# Tuning a nanobody against a Prochlorococcus ATPase

The surface this nanobody covers on a Prochlorococcus ATPase is built from helices and loops, with exposed leucines and aromatic rings alongside charged side chains. Every structure and binding effect described here comes from computation, and none from experiment.

Target, possibly one domain of the protein: MTKLLELKNISHRSKESIRVKDINLTINQGEKIALIGKSGSGKSTLISIANGSLIPNEGDVIWKGFHINNISNIEYSKIGTIWQDLSLIEELNVAQNINCGALGKHNFIWALKNLLGVIDTGLCQDCLAAVSLPKKTIYSYVNKLSGGQKKRIAIARLLRQEPEILLGDEPFSNLDPLLSKNILNLFINQKNYLRIKIPETILISLHQIHLINNFNRVIGLKDGEIVIDRQIHNINQSELDWLF

Starting nanobody: DVQLVESGGGLVQAGGSLRLSCAASGFTDDNSILYWGRQAPGKGREWVSGIPVSTGAGAYASSVKGRFTISRDNAKNTLYLQMNNLKPEDTALYYCVKMIIDRSGGDIAKGIEFYWGQGTQVTVSS

Predicted structure:
Amino acid sequence: MTKLLELKNISHRSKESIRVKDINLTINQGEKIALIGKSGSGKSTLISIANGSLIPNEGDVIWKGFHINNISNIEYSKIGTIWQDLSLIEELNVAQNINCGALGKHNFIWALKNLLGVIDTGLCQDCLAAVSLPKKTIYSYVNKLSGGQKKRIAIARLLRQEPEILLGDEPFSNLDPLLSKNILNLFINQKNYLRIKIPETILISLHQIHLINNFNRVIGLKDGEIVIDRQIHNINQSELDWLF
Amino acid sequence: DVQLVESGGGLVQAGGSLRLSCAASGFTDDNSILYWGRQAPGKGREWVSGIPVSTGAGAYASSVKGRFTISRDNAKNTLYLQMNNLKPEDTALYYCVKMIIDRSGGDIAKGIEFYWGQGTQVTVSS
């Protein structure tokens, strides 16, 4: 088993409360991990620490054997995150937003071409197809899209990044349940979609407990601590009931 | 802090010319692209012409190519847009934009920042 991401002795506090405490977690290549717990249990804080966007008060985040603060921009681009806030760029059209996922892999000249509309639309079309949006959406502007369409564009941007690991903070919230299930199936069961490489390692926080059976590992948070870390076949309903 | 102040707009007859200026503070960041955008009444925003801070080559939207010229005066920290052979469909609020791309963060999309001015109105009468 190849270790991709390690959280070692992680603790973090906000001004008002302890957010996570004594977190030790190893994510191996190919794992499909469901992160569950009540609202306020520390799921979003854990994801923010895991992707390096939040520096913890204590402990270390190790990516492929190196401290996350010491890795190259190209290596960092292999860590993909889907947030509840979509962070779509209203000044850019759909194609340009999707291609922003690839900025970590390209030079400044490529970025200029994306701004000017001279972009690789083929890979954008593949990403749109993966999230069930029409090809005609590619030149639409963000302000003309529904909330569900905006979420799918954010997922398409993540797919355009082609990361090695996906860290998702409730990435299916407010999406149609059938659509959510179809996109989740893409991340669970596919290695490629058209020309797009799908991340094989995922950690996704969920409200929808009925989806955990799609995953092979379940991590439960309670009051900022990991209280469940089990393979799916070893988890029982009483543990799930206690967590909630 | 980045501040962008546009000037040079006004009312002009079709076929006429205007020169827009964008005075800036904090203009010298090599990780950025400077551009002119516009927003016509009842329409979405569109980009018009852009130039990377690190190079002198300008690029243009197809709708303005051959009619508009972007330029930059580094000594004055000023971006210009020379607009010739203006058409009524060029009527819009024109704004100067600085786009910064910070590629060092873990979330590329959150590393993109835009700074823009209030804009200057261009109205082209038929």
């Amino acid at each position: 088993m190849t270790k991709l991401l390690e959280l070692k002795n992680i603790s973090h506090r906000s001004k008002e409360s302890i957010r996570v405490k004594d977190i030790n977690l190893t994510i191996n290549q190919g794992e499909k991990i469901a992160l569950i717990g009540k609202s306020g249990s520390g799921k979003s804080t854990l994801i923010s620490i895991a992707n390096g966007s939040l520096i913890p008060n204590e402990g270390d985040v190790i990516w492929k054997g190196f401290h996350i603060n010491n890795i190259s921009n190209i290596e960092y681009s292999k860590i993909g995150t889907i947030w509840q806030d979509l962070s779509l760029i209203e000044e850019l059209n759909v194609a340009q937003n999707i291609n922003c996922g690839a900025l970590g892999k390209h030079n400044f000249i490529w970025a200029l071409k994306n701004l000017l509309g001279v972009i690789d639309t083929g890979l954008c079309q593949d990403c749109l197809a993966a999230v069930s949006l029409p090809k005609k959406t590619i030149y639409s502007y963000v302000n003309k899209l529904s909330g569900g369409q905006k979420k799918r564009i954010a997922i398409a941007r993540l797919l355009r990044q082609e990361p090695e690991i996906l860290l998702g903070d409730e990435p299916f919230s407010n999406l149609d349940p059938l659509l959510s299930k179809n996109i989740l199936n893409l991340f669970i069961n596919q290695k490629n979609y058209l020309r797009i490489k799908i991340p094989e390692t995922i950690l996704i926080s969920l409200h929808q407990i009925h989806l955990i059976n799609n995953f092979n590992r379940v991590i439960g948070l309670k009051d900022g601590e990991i209280v469940i870390d089990r393979q799916i076949h070893n988890i029982n309903q009483s543990e799930l009931d206690w967590l909630f | 802090d980045v501040q962008l102040v546009e000037s040079g707009g006004g009312l002009v007859q079709a076929g006429g010319s205007l020169r827009l200026s964008c005075a800036a503070s904090g203009f010298t960041d090599d990780n950025s692209i400077l551009y002119w955008g516009r927003q016509a009444p009842g329409k979405g925003r569109e980009w018009v012409s852009g130039i990377p801070v690190s190079t002198g080559a300008g690029a243009y939207a197809s709708s303005v190519k051959g009619r508009f010229t972007i330029s930059r005066d580094n000594a004055k920290n000023t971006l210009y847009l020379q607009m010739n052979n203006l058409k009524p469909e060029d009527t819009a609020l024109y704004y100067c934009v600085k786009m910064i791309i910070d590629r060092s963060g873990g979330d590329i999309a959150k590393g993109i920042e835009f700074y823009w001015g209030q804009g200057t109105q261009v109205t082209v009468s038929s």

Numbering is sequential along each chain, without an antibody scheme. Mutations are always in the binder, and each step is compared with the template, the best design so far.

Initially, binder I33, Y35, W47, P52 and A59 cover a hydrophobic patch of target F108, A111, L112, L115 and L116. The CDR3 loop reaches target W83, I89 and L103.

## 1. G106S, K110G

What do G106S and K110G do to target engagement?

Result: Predicted engagement is stronger, and this becomes the template.

Binder K110 lay against target W83, whereas G110 only grazes target Y76, S77, I79 and Q161. Binder S106 brushes target S53. The pose shifts: binder Y35 gains a hydrogen bond to target E91 and binder R45 meets target E90, while binder I112 leaves target I89 and C100. Removing the long lysine may let CDR3 resettle, but neither mutation is tested alone.

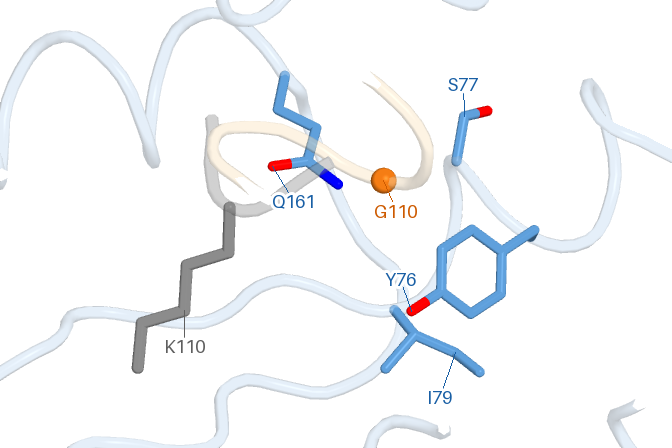
K110G near target Y76, S77, I79 and Q161, with the old binder overlaid on the new pose (old side chain gray, new orange, target blue). Dashes in these pictures mark polar contacts in a single prediction; some don't hold up in repeat predictions, and the text doesn't count them.

## 2. D107Q, A109G

How do D107Q and A109G affect binding strength?

Result: Predicted strength drops sharply, so the template stays.

Binder D107 hydrogen-bonds to target Y76 and, through its backbone, to W83. Binder A109 rests on target G101. The variant has no reliable placement, so contacts cannot explain the drop.

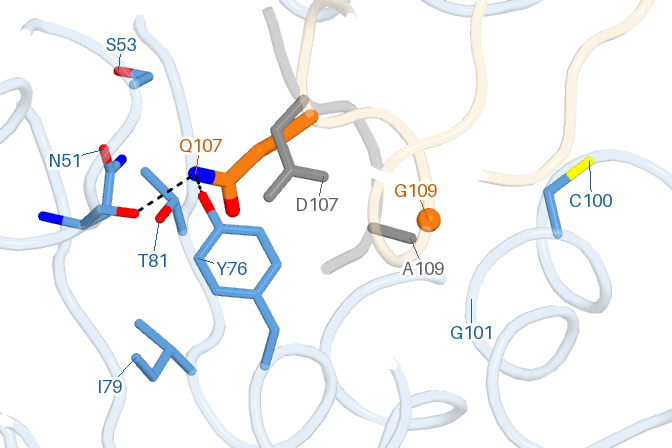
D107Q and A109G beside target Y76, C100 and G101.

## 3. A59M, I101F, D102N, G110L

Which way does binding move with A59M, I101F, D102N and G110L?

Result: Steeply downward in the prediction, and all are discarded.

In CDR2, binder A59 touches target L112 and L116; in CDR3, I101 touches target F108. Both grow, as does G110, while D102 loses its charge near target N73. Crowding is plausible, but the modelled complex is too uncertain to confirm it.

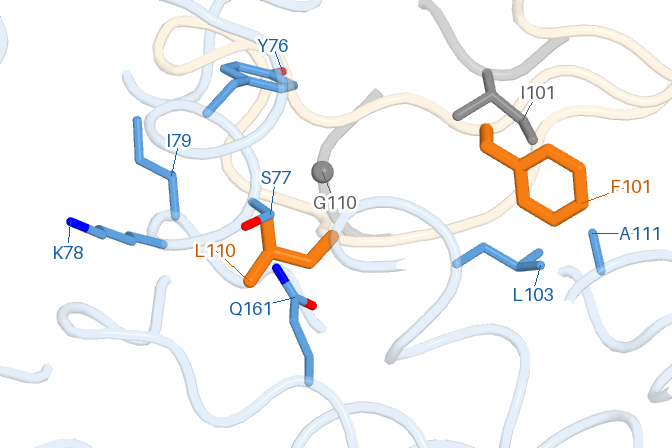
I101F and G110L overlaid on the template pose, near target Y76, I79 and L103.

## 4. M99F, G105S, D107E, G110D

If we make M99F, G105S, D107E and G110D, do we lose affinity?

Result: Yes, predicted affinity falls a long way.

No dependable pose emerges. Binder M99 and G105 had only slight contacts. D107E lengthens the partner of target Y76, and G110D puts a charge near target I79, where shedding water could be costly.

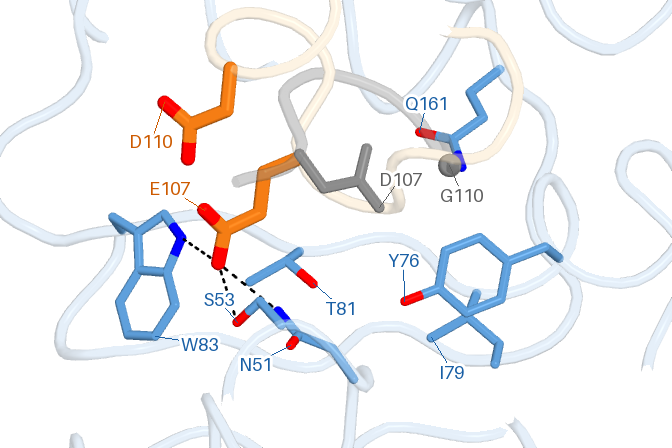
D107E and G110D among target Y76, I79, W83 and Q161.

## 5. G50F, I51V, A109F, F114W

Should we expect weaker binding from G50F, I51V, A109F and F114W?

Result: Yes, much weaker binding is expected.

Binder G50 and I51 skim target L112, A109 meets target G101, and F114 lies on target I89. Bulky rings may not fit these places, though the variant's position is unresolved.

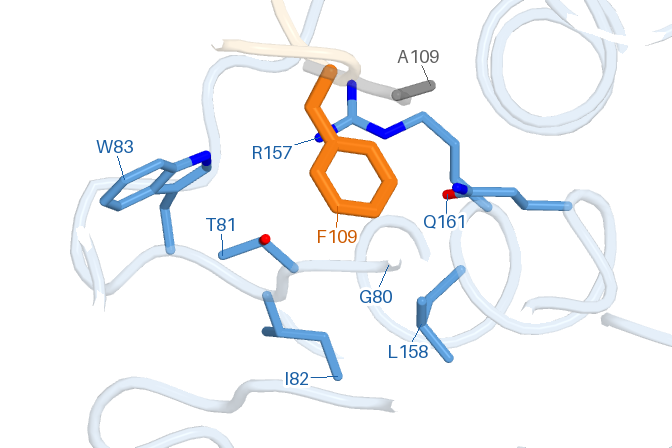
A109F beside target W83, R157 and Q161.

## 6. S54T, G105E, G110L, G111P

Is binding enhanced by S54T, G105E, G110L and G111P?

Result: No, the model has it greatly diminished.

Binder S54 grazes target F108, and the CDR3 glycines sit lightly against target S53 or Y76. Glycine allows backbone turns that other residues, especially proline, resist. Lost flexibility could explain why no convincing complex forms.

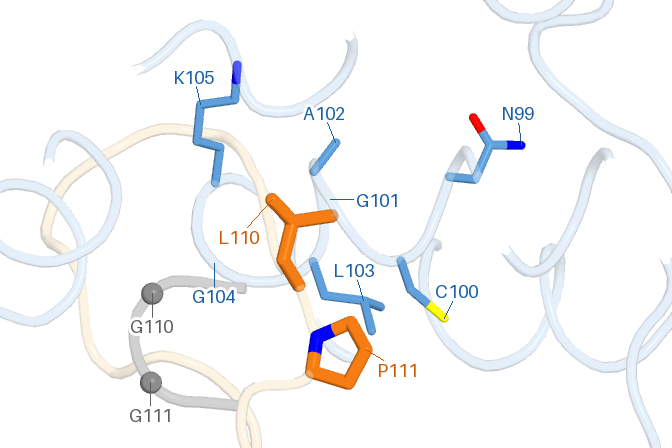
G110L and G111P overlaid on the template pose, near target C100, L103 and G104.

## 7. P52V, G56N, A109P, G110Q

What happens to engagement with P52V, G56N, A109P and G110Q?

Result: It is probably far weaker, with no trustworthy pose predicted.

Binder P52 rests on target L112, while G56 has no lasting contact. A109P and G110Q stiffen and enlarge the CDR3 stretch near target G101 and I79, which may need to stay compact.

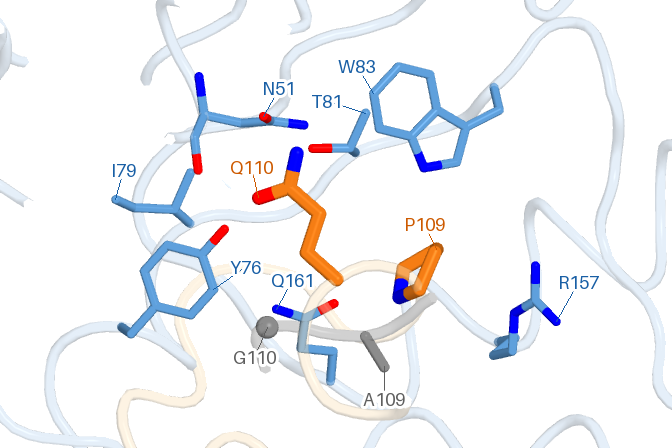
G110Q and A109P overlaid on the template pose, near target Y76, I79 and R157.

## 8. G105E, F114Y

What is the impact of G105E and F114Y on binding strength?

Result: Computed strength decreases heavily.

G105E adds a charge near target S53, and F114Y adds a hydroxyl to the ring against hydrophobic target I89. Either could be unwelcome, and the uncertain pose cannot separate them.

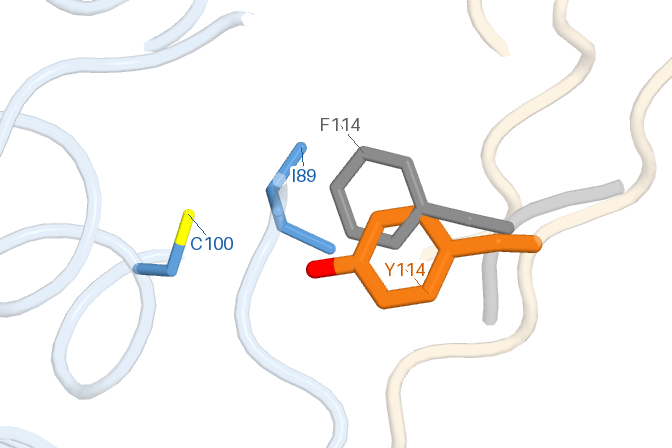
F114Y overlaid on the template pose, beside target I89 and C100.

## 9. G56N, I101R, D107Q, A109G

In which direction do G56N, I101R, D107Q and A109G shift binding?

Result: Strongly upward in the prediction, giving a new template.

Binder I101 touched target F108; R101 instead lies along target N73 and hydrogen-bonds to the backbone of target G104 and H106. Arginine's long reach and hydrogen-bond donors suit exposed carbonyls. Binder Q107 keeps the bonds D107 made, and G109 forms a backbone-to-backbone bond with target G104. Binder R103 also gains bonds to target I71 and N73.

D107Q and A109G fared badly in step 2, so G56N or I101R changes their context. Since binder N56 makes no lasting contact, I101R is the likelier cause.

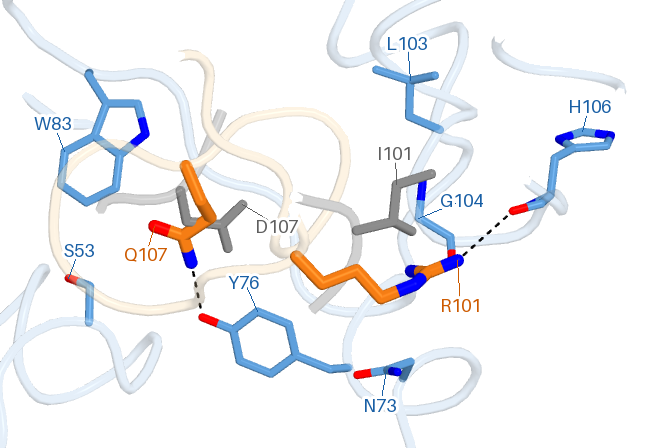
I101R and D107Q with target N73, Y76, W83, G104 and H106.

## 10. R101L, R103G

Do R101L and R103G cost us affinity?

Result: No, predicted affinity is about the same, and the template stays.

Binder L101 trades hydrogen bonds for hydrophobic contact with target L103 and F108. Binder G103 gives up the arginine's bonds to target I68, I71 and N73. Binder Q107 loses its bond to target Y76, but new ones link binder S104 to Y76 and binder Y95 to target E91. These gains may offset the losses.

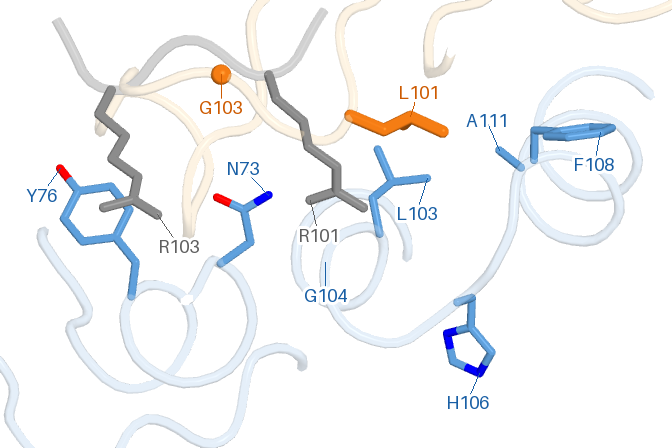
R101L and R103G near target N73, Y76, L103 and F108.

## 11. G58S, R101L

Would we anticipate poorer binding with G58S and R101L?

Result: Yes, far poorer binding is anticipated, with no settled pose.

R101L removes the bonds to target G104 and H106, yet was tolerated in step 10. Suspicion falls on G58S, although this CDR2 glycine has no persistent target contact.

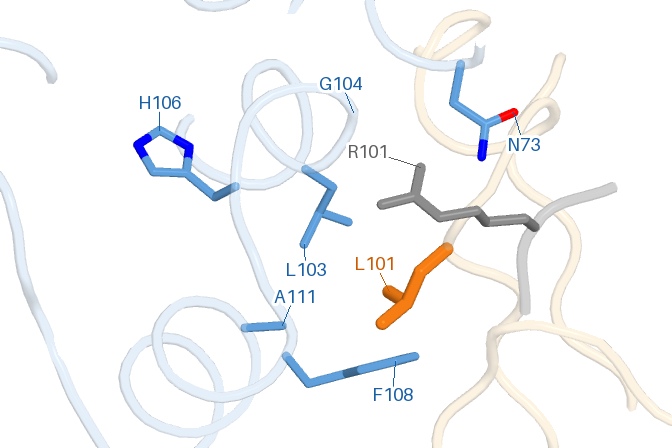
R101L near target L103, G104, H106 and F108.

## 12. G58S, R103G

Do G58S and R103G enhance binding?

Result: No, modelled binding is much diminished.

R103G removes the bonds to target I68, I71 and N73, another loss tolerated in step 10. G58S again accompanies an unreliable pose. The glycine may support CDR2's shape, though G58S is never tested alone.

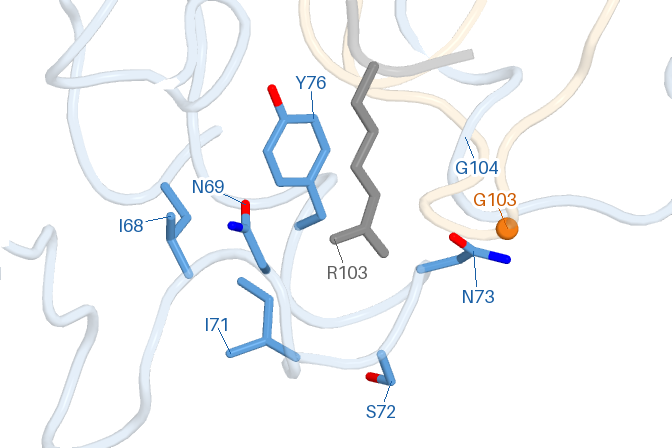
R103G overlaid on the template pose, near target I68, I71, N73 and Y76.

## 13. S54L, F114W

How does engagement respond to S54L and F114W?

Result: Predicted engagement is far weaker.

Binder S54 has no steady partner, but F114 nestles against target I89 and L103. Tryptophan may be too large there, although the model offers no firm pose to check.

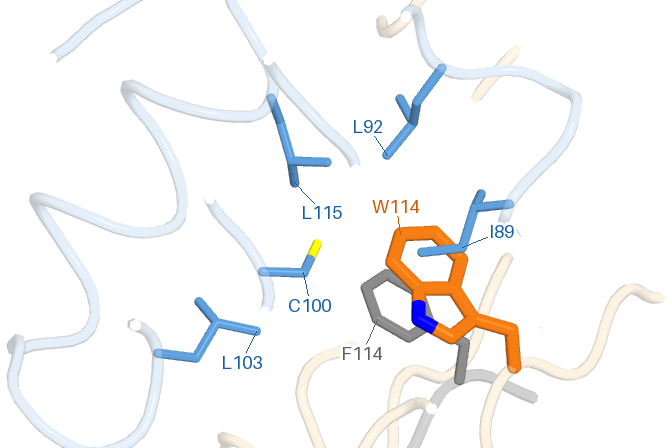
F114W among target I89, C100 and L103.

## 14. A57V, S106D

What do A57V and S106D do to binding strength?

Result: It is essentially unaffected in the prediction, so the template stays.

Binder V57 loses alanine's faint contact with target L112. Binder D106 leans on target W83 as serine did, but sits near the like-charged target D85. A new bond from binder Y95 to target E91 may balance that repulsion.

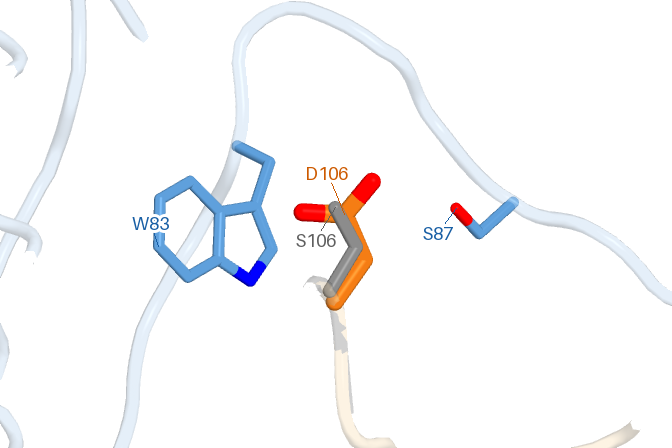
S106D beside target W83 and S87.

## 15. G50S, A59D, R101T, G111V

Where does binding go with G50S, A59D, R101T and G111V?

Result: Far downward, by the computation.

G50S and A59D bring polar groups to hydrophobic target L112. R101T probably cannot reach the target's G104 and H106 backbone, and G111V adds bulk near target Y76. With the placement uncertain, none can be singled out.

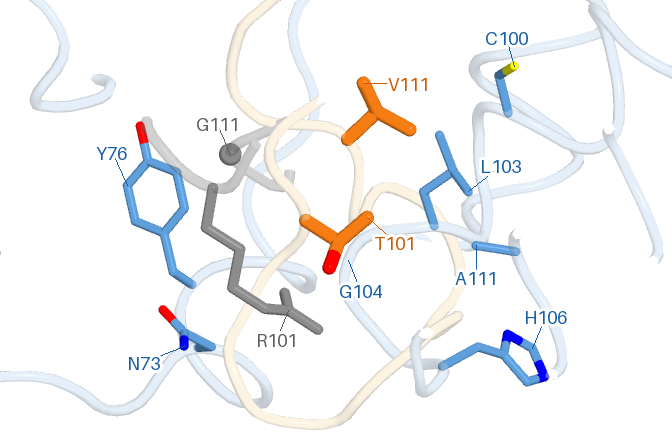
R101T and G111V overlaid on the template pose, near target Y76, G104 and H106.

## 16. P52I, S104G, G109E, F114S

Do we lose affinity with P52I, S104G, G109E and F114S?

Result: Yes, predicted affinity falls sharply, and no credible pose remains.

P52I alters the contact with target L112, and S104G trims a residue that brushes target S53. G109E adds bulk and charge where the backbones meet at target G104, while F114S removes the ring from target I89 and L103. Those last two seem likely liabilities.

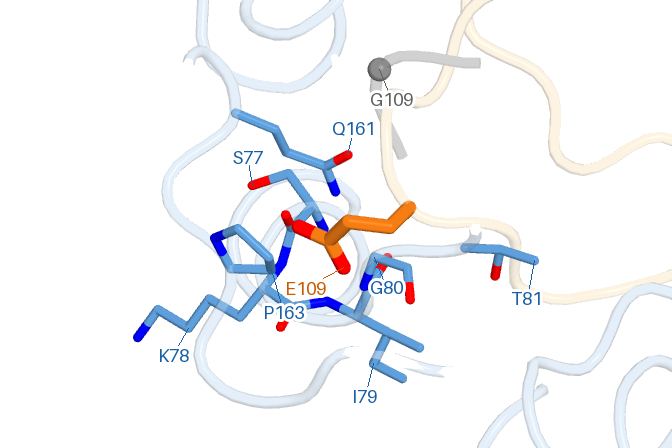
G109E overlaid on the template pose, near target S77, I79 and Q161.

## What this target wants

The best design comes from step 9 and carries G56N, I101R, G106S, D107Q, A109G and K110G. It is predicted to bind far better than the start, with a confidently modelled interface.

Final nanobody: DVQLVESGGGLVQAGGSLRLSCAASGFTDDNSILYWGRQAPGKGREWVSGIPVSTNAGAYASSVKGRFTISRDNAKNTLYLQMNNLKPEDTALYYCVKMIRDRSGSQIGGGIEFYWGQGTQVTVSS

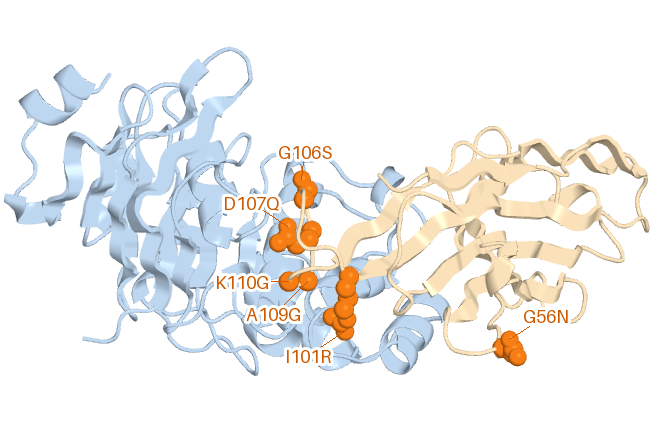
The final complex, with the target pale blue, the binder pale orange and side chains that differ from the start as orange spheres.

The predictions favor hydrophobic cover for the target's F108–L116 patch, supplied by binder I33, Y35, W47, P52 and A59. Binder M99, I112 and F114 cover target L103, and F114 also meets target I89. Every variant replacing that phenylalanine fares badly, though always with other mutations present.

Polar sites call for hydrogen-bond partners: binder Y35 and W116 for target E91, binder Q107 for target Y76, and binder R101 and R103 for target N73 and nearby backbone. The arginines are one solution, since leucine at 101 with glycine at 103 does about as well.

Finally, the predictions favor a compact CDR3 with glycines at binder 105 and 109–111. They argue against bulk or proline there, against charge facing target L112, and against replacing binder G58. Most of these warnings rest on combined mutations, whose effects can depend heavily on one another.